The binder covered a largely helical surface of the acyl carrier protein from Aerosakkonema funiforme, where methionine, valine and phenylalanine side chains lay beside an aspartate, a glutamate and a stretch of loop. The starting design was an 88-residue minibinder that met this surface with its first and third helices. All structures and binding effects described here were predicted computationally, and none was measured in an experiment.

Target sequence: MKSVEFIKAETKKVLLEILPNVNPETLSDESNIFSLGLGSVDAMMLVDKLETTFDIKFLNSEINFDVFQNLASLIELIEKKYSHSHFSEN

Starting binder sequence: QELLEEEIKRILELIQLVKSKIKKRQAGNQGIPNEEEEEEILKDVKEELKSLGYFNDEEIKEEIENAREFFEYLRERQAKEEKKKKKQ

Predicted complex (target, then binder):
Amino acid sequence: MKSVEFIKAETKKVLLEILPNVNPETLSDESNIFSLGLGSVDAMMLVDKLETTFDIKFLNSEINFDVFQNLASLIELIEKKYSHSHFSEN
Amino acid sequence: QELLEEEIKRILELIQLVKSKIKKRQAGNQGIPNEEEEEEILKDVKEELKSLGYFNDEEIKEEIENAREFFEYLRERQAKEEKKKKKQ
Repeated sequence: MKSVEFIKAETKKVLLEILPNVNPETLSDESNIFSLGLGSVDAMMLVDKLETTFDIKFLNSEINFDVFQNLASLIELIEKKYSHSHFSEN
Repeated sequence: QELLEEEIKRILELIQLVKSKIKKRQAGNQGIPNEEEEEEILKDVKEELKSLGYFNDEEIKEEIENAREFFEYLRERQAKEEKKKKKQ
């Protein structure tokens, strides 16, 4: 069972892999992910890396501003989808 | 920061569009388009970006080149995943 802290750490890790010039200490739960300098290519890679890292699939309706505007909202969605992928047999 | 919000919404729309076109073109078992399929997808993406009205011609050119870089990334990731599976 994976914790929210694990999801948060892995998500921040992916962000820093894509944007290596970002100072890790400036990343907070309220950080606007796009203000870190995330362009179109970076954003597409971010979505793909998160899907592969957590073995989840984002719906088009989930790829929206409310989710992606800050790290906390994104982590919450990842947690929800990760939980569903592990409980689908119930 | 409403200007940033609009830029973010345009980026997110592009992501949705690219993912949708990839999914439509994956009729077989590959998962990631080859170079010929990539060009067909990029043509469709270009036409759809024009129809949305959010992008001018120069922005469309830039986004198409960004999508090409993303396809290269996908092929590299697939190659790494194939190596990983063979080692197991």

Along binder helix 1, Glu5, Ile8, Lys9, Ile11 and Leu12 lay against the target's Phe34 and Phe65, while Ile15, Gln16, Val18 and Lys19 covered the region around target Met44, Val47 and Ile63. Binder helix 3 ran from the target's Ser40 to its Thr52. Every mutation was made in the binder, and each mutant was built from and compared with the incumbent, the best design up to that point.

The p.Gln16Ile/p.Arg25Val mutant left predicted binding essentially unchanged. Binder Gln16 had hydrogen-bonded to the backbone of target Asn60 and Ile63, whereas isoleucine, which has no polar side-chain group, only rested against them. Position 25 made no stable target contact in either form, and binder Arg77 stopped packing against target Asp48. The hydrogen bonds appeared dispensable in this combination, but the starting design remained the incumbent.

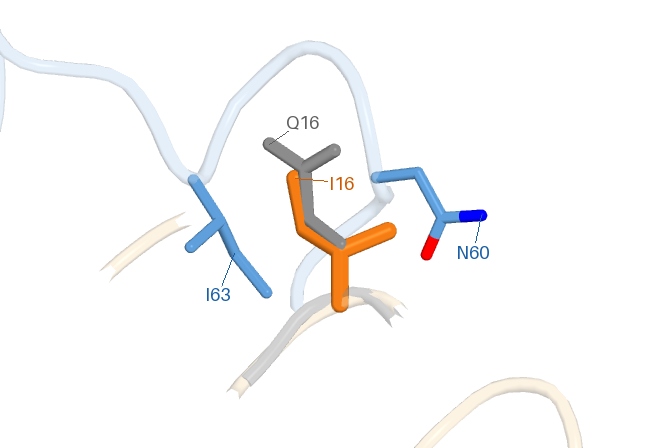
Close-up of p.Gln16Ile with target Asn60 and Ile63, showing the old side chain in gray, the new one in orange and target residues in blue. In every panel, a dashed line is a polar contact in that particular model; a bond that most other predictions lack is treated as absent in the text.

With p.Gln16Lys/p.Phe70Leu, predicted binding was weaker. Lysine also stayed against target Asn60 and Ile63 without the backbone hydrogen bonds. On helix 3, binder Phe70 had spanned target Met44, Met45 and Asp48, but the smaller leucine reached only Met44. Binder Ile15 and Val18 lost their contacts with target Val47 and Met44, respectively. Reduced coverage of the methionines was a plausible cause, although the two mutations could not be separated.

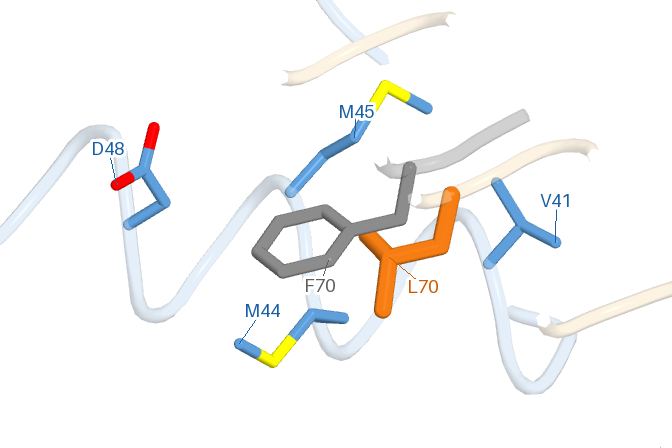
Close-up of p.Phe70Leu with target Val41, Met44, Met45 and Asp48.

The single mutation p.Ile11Phe weakened predicted binding. Binder Ile11 had touched target Phe34, and the larger ring extended to Gly39 and Ser40 as well. Elsewhere, binder Ile15, Gln16 and Asn66 lost packing against target Val47, Asn60 and Ser40, respectively. The added bulk may have gained local contact at the expense of the fit further along the interface.

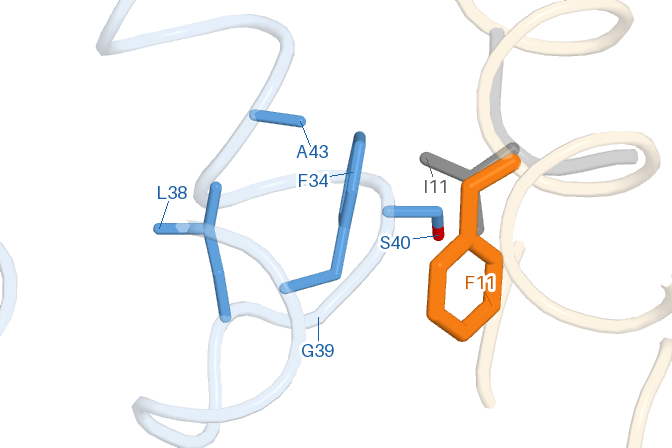
Close-up of p.Ile11Phe with target Phe34, Leu38, Gly39, Ser40 and Ala43.

For p.Ile15Tyr, the prediction was weaker binding. Binder Ile15 sat in a nonpolar patch formed by target Ala43, Met44, Val47 and Ile63, and tyrosine kept all of these except Ala43. Earlier in the helix, binder Ile11 and Leu12 came away from target Phe34, and Lys9 from target Phe65. The patch was probably too confined for an aromatic ring, which would have shifted the helix.

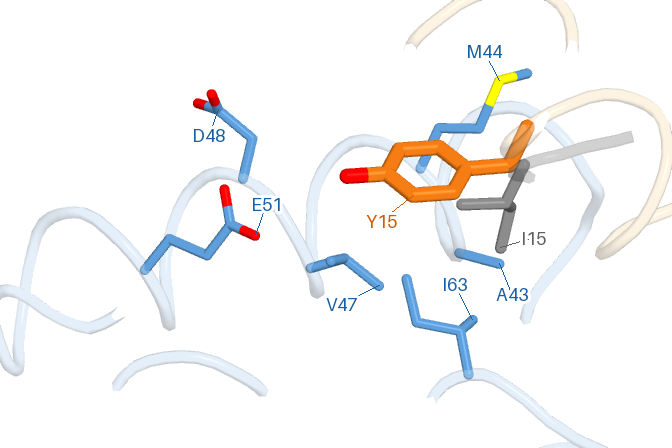
Close-up of p.Ile15Tyr with target Ala43, Met44, Val47, Asp48, Glu51 and Ile63.

Predicted binding fell with p.Leu14Asn/p.Ser20Phe. Both positions were peripheral before and after mutation, with binder residue 14 grazing target Ser40 and Met44, and residue 20 grazing target Asn60. Even so, binder Lys9, Ile15 and Arg77 lost packing against target Phe65, Val47 and Asp48, respectively. Asparagine favors helices less than leucine does and may have unsettled helix 1, but neither mutation was tested alone.

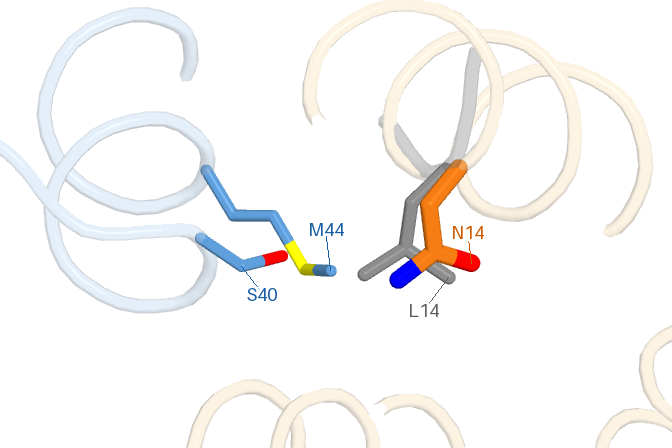
Close-up of p.Leu14Asn with target Ser40 and Met44.

Combining p.Glu5Trp/p.Phe70Ala made predicted binding far weaker. Binder Glu5 had rested on target Phe65, and Phe70 on target Met44, Met45 and Asp48. The mutant could not be placed reliably on the target, so its new contacts were unknown. Removing the ring at position 70 would be expected to uncover the methionines, as the leucine had partly done, but the bulky tryptophan could also have contributed.

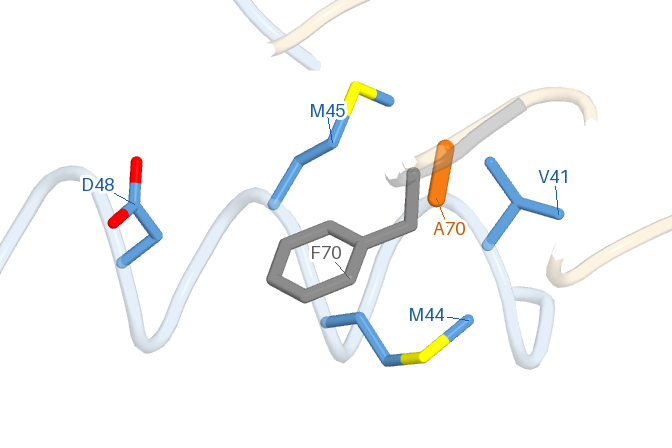
Close-up of p.Phe70Ala with target Val41, Met44, Met45 and Asp48.

After p.Lys19Arg, predicted binding was about the same. Like the lysine, binder Arg19 lay against target Val47 and Ile63 and formed a salt bridge with Glu51. Its guanidinium group added hydrogen bonds to target Asn60 and the backbone of Phe58. Such bonds may do little more than replace those made with water, and a long, positively charged side chain of either kind seemed sufficient. Lysine was retained.

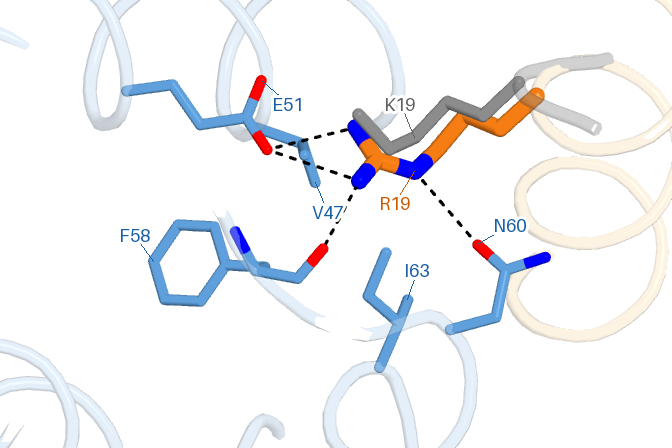
Close-up of p.Lys19Arg with target Val47, Glu51, Phe58, Asn60 and Ile63.

The p.Ala67Phe mutant was predicted to bind more weakly. Binder Ala67, on helix 3, had only brushed target Met44, and phenylalanine made full contact with it. However, binder Asn66 and Glu69 lost their packing against target Ser40 and Val41, and Ile15 no longer reached target Val47. As at position 11, a new ring appeared to crowd neighboring contacts out of place.

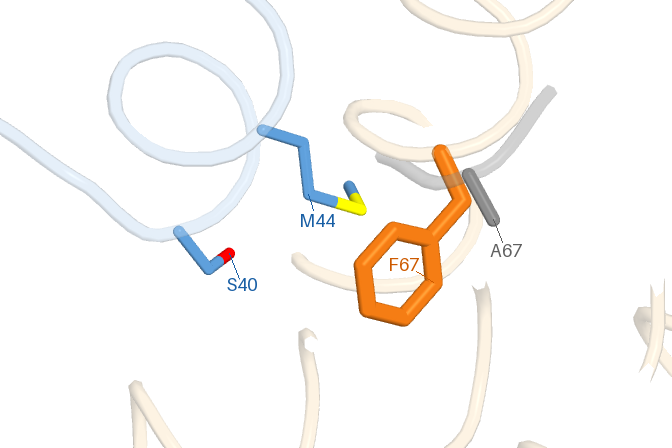
Close-up of p.Ala67Phe with target Ser40 and Met44.

Introducing p.Leu74Gln gave weaker predicted binding. Both side chains lay at the margin of the interface, scarcely in contact with target Asp48. Binder Ile11 gained a contact with target Gly39, while Lys9, Ile15 and Asn66 lost theirs with target Phe65, Val47 and Ser40. These scattered changes suggested that the nonpolar leucine helped to hold the binder's helices in position.

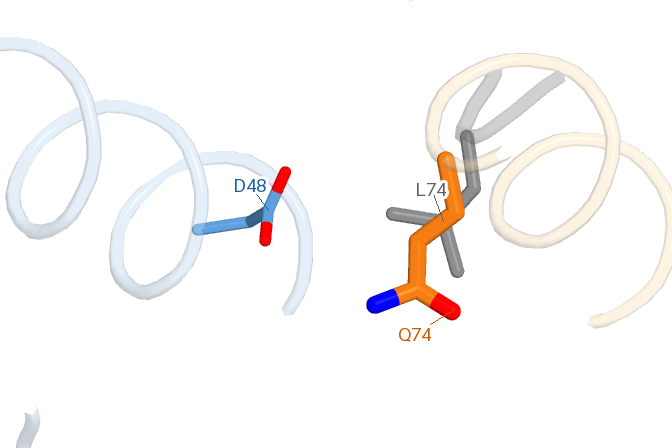
Close-up of p.Leu74Gln with target Asp48.

Predicted binding was much weaker for p.Tyr73Ser. Binder Tyr73 had laid its ring against target Met45, Asp48 and Lys49 and hydrogen-bonded to Asp48. With serine, no dependable arrangement of the complex emerged. Serine keeps a hydroxyl but has neither the reach nor the nonpolar surface of tyrosine, so this side chain was probably a principal anchor of helix 3.

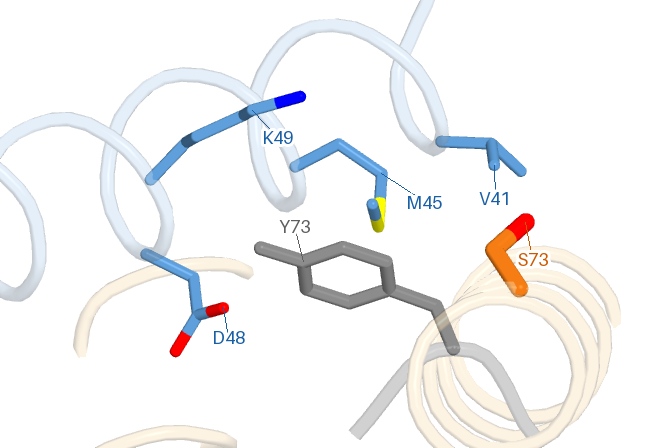
Close-up of p.Tyr73Ser with target Val41, Met45, Asp48 and Lys49.

The charge reversal p.Glu63Lys produced stronger predicted binding. Binder Glu63, on helix 3, had hydrogen-bonded to target Ser40, whereas lysine made no lasting contact with the target. The contacts therefore did not explain the gain. Replacing a negative charge with a positive one near an acidic target might have helped, as might altered interactions within the binder. This mutant became the incumbent.

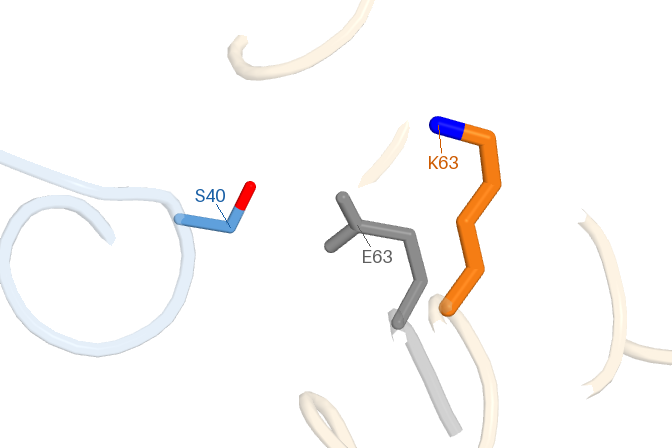
Close-up of p.Glu63Lys with target Ser40.

Against the new incumbent, p.Leu3Phe made no appreciable difference to predicted binding. Binder Leu3, near the start of helix 1, touched target Phe34 in that incumbent, but phenylalanine found no consistent partner. Binder Leu74 also lost packing against target Asp48. The contact at position 3 seemed to contribute little, and the mutation was not carried forward.

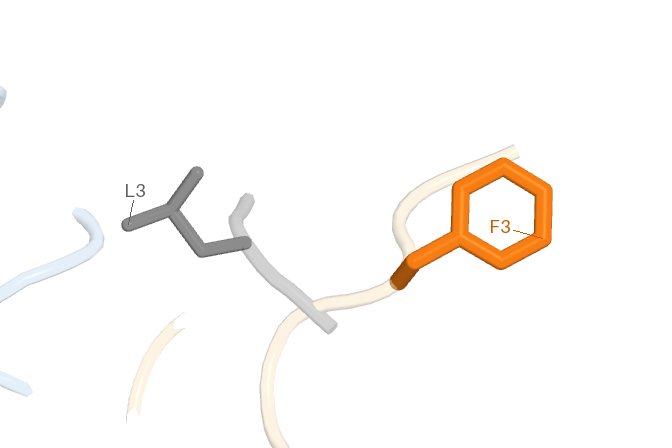
Close-up of p.Leu3Phe with the old binder overlaid on the new pose and no target residue near enough to be drawn.

Predicted binding became stronger with p.Ile15Val. Although one carbon smaller, binder Val15 kept the contacts with target Ala43, Met44, Val47 and Ile63. Binder Ile11 gained target Gly39, and Leu74 eased away from target Asp48. Together with the tyrosine result, this suggested a shallow patch in which a compact nonpolar side chain let helix 1 settle more closely. The mutant, carrying both Val15 and Lys63, became the incumbent.

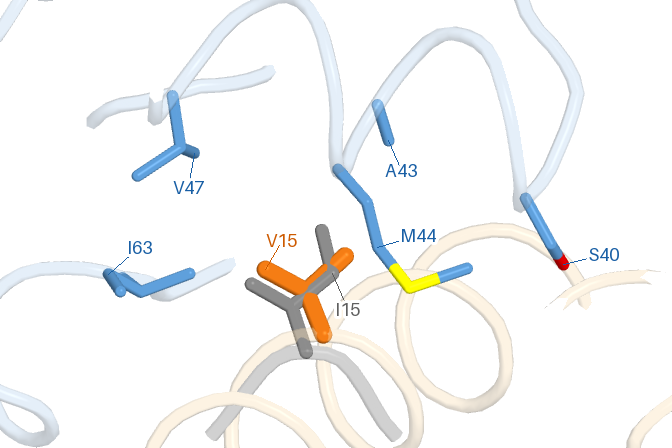
Close-up of p.Ile15Val with target Ser40, Ala43, Met44, Val47 and Ile63.

The p.Leu74Asn mutant showed far weaker predicted binding. Like the leucine, asparagine made only glancing contact with target Asp48. The neighboring binder Tyr73, however, lost its hydrogen bond to Asp48 and its packing against target Asp48 and Lys49. Both polar replacements at position 74 had thus been unfavorable, consistent with leucine supporting helix 3 and, through it, the placement of the tyrosine.

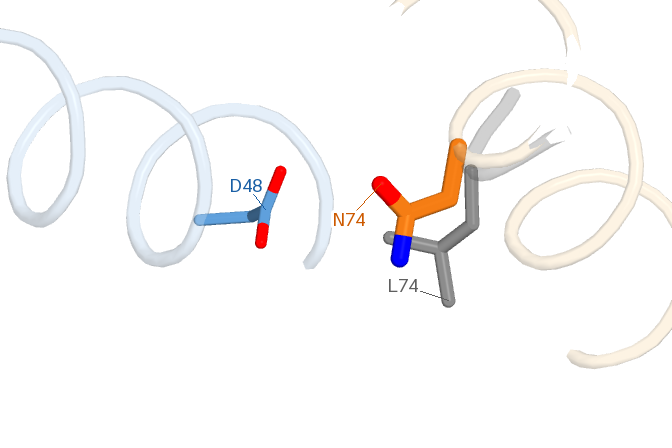
Close-up of p.Leu74Asn with target Asp48.

With p.Asn66Asp, predicted binding held roughly level. Aspartate is close to asparagine in size and shape, and binder residue 66 rested on target Ser40 and Val41 in both forms. Shape seemed to matter more than charge here, which also argued against a simple net-charge explanation for p.Glu63Lys. The incumbent kept Asn66.

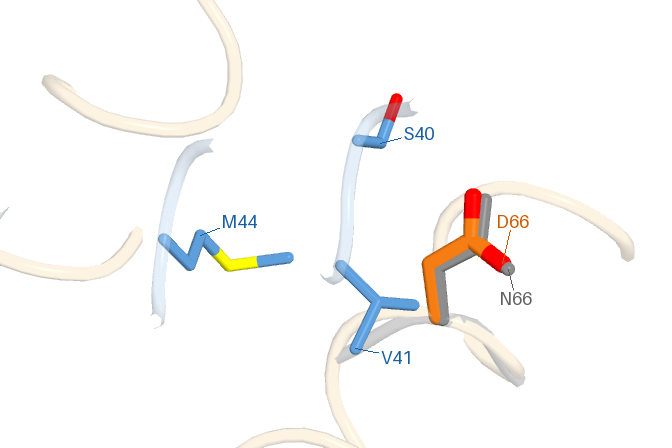
Close-up of p.Asn66Asp with target Ser40, Val41 and Met44.

The double mutant p.Gln1Ser/p.Asn29Pro was predicted to bind more strongly. Both positions lay in binder loops, and neither held a stable contact with the target before or after mutation, so the contacts offered no explanation. Proline can stiffen a loop and serine can cap the start of a helix, but these remained conjectures, and neither mutation could be credited alone. Both were carried forward.

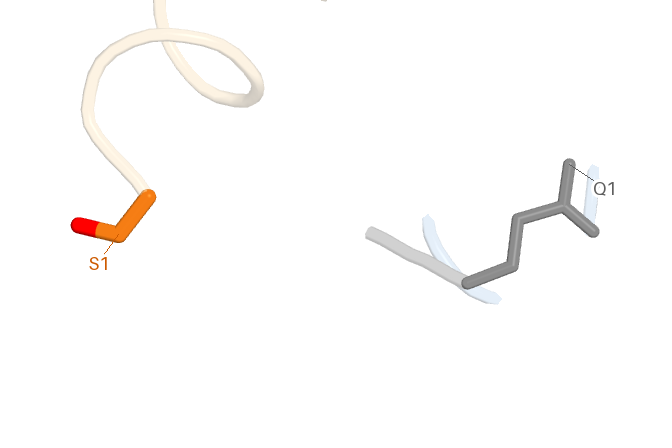
Close-up of p.Gln1Ser with the old binder overlaid on the new pose and no target residue within drawing range.

The best design overall was therefore p.Gln1Ser/p.Ile15Val/p.Asn29Pro/p.Glu63Lys. Its predicted binding was far stronger than that of the starting design, and its interface was modelled with confidence.

Final binder sequence: SELLEEEIKRILELVQLVKSKIKKRQAGPQGIPNEEEEEEILKDVKEELKSLGYFNDEEIKEKIENAREFFEYLRERQAKEEKKKKKQ

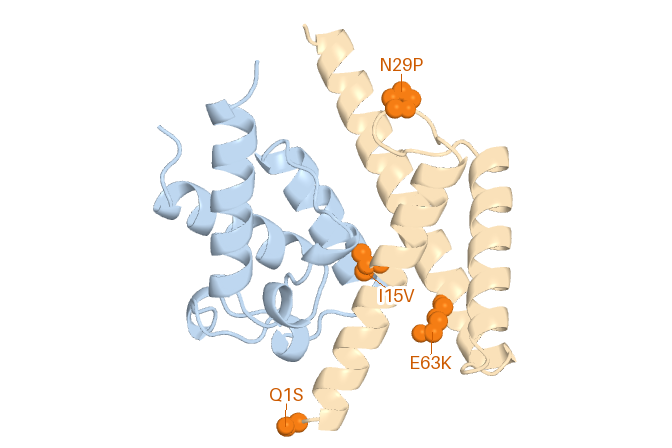
The whole final complex, with the target in pale blue, the binder in pale orange and side chains that differ from the starting design as orange spheres.

On helix 1, the predictions favored aliphatic binder residues at positions 8, 11 and 12 around target Phe34 and its neighbors, and a compact valine at position 15 against target Ala43, Met44, Val47 and Ile63. Binder Val18 added cover for target Met44, and either lysine or arginine at position 19 paired with target Glu51. The backbone hydrogen bonds of binder Gln16 appeared less important.

On helix 3, the predictions favored Tyr73 against target Met45, Asp48 and Lys49, with a nonpolar Leu74 beside it. They also supported keeping Phe70 over the target's methionines, although it was only ever changed alongside another mutation. Binder Arg77 kept its salt bridge with target Asp48, position 66 accepted asparagine or aspartate, and lysine was preferred to glutamate at position 63. The changes to avoid, according to the predictions, were aromatic rings at binder positions 11, 15 and 67, polar residues at 74, and loss of the ring at 73 or probably 70. Overall, they favored a close fit across both helices over extra contacts made by any one side chain.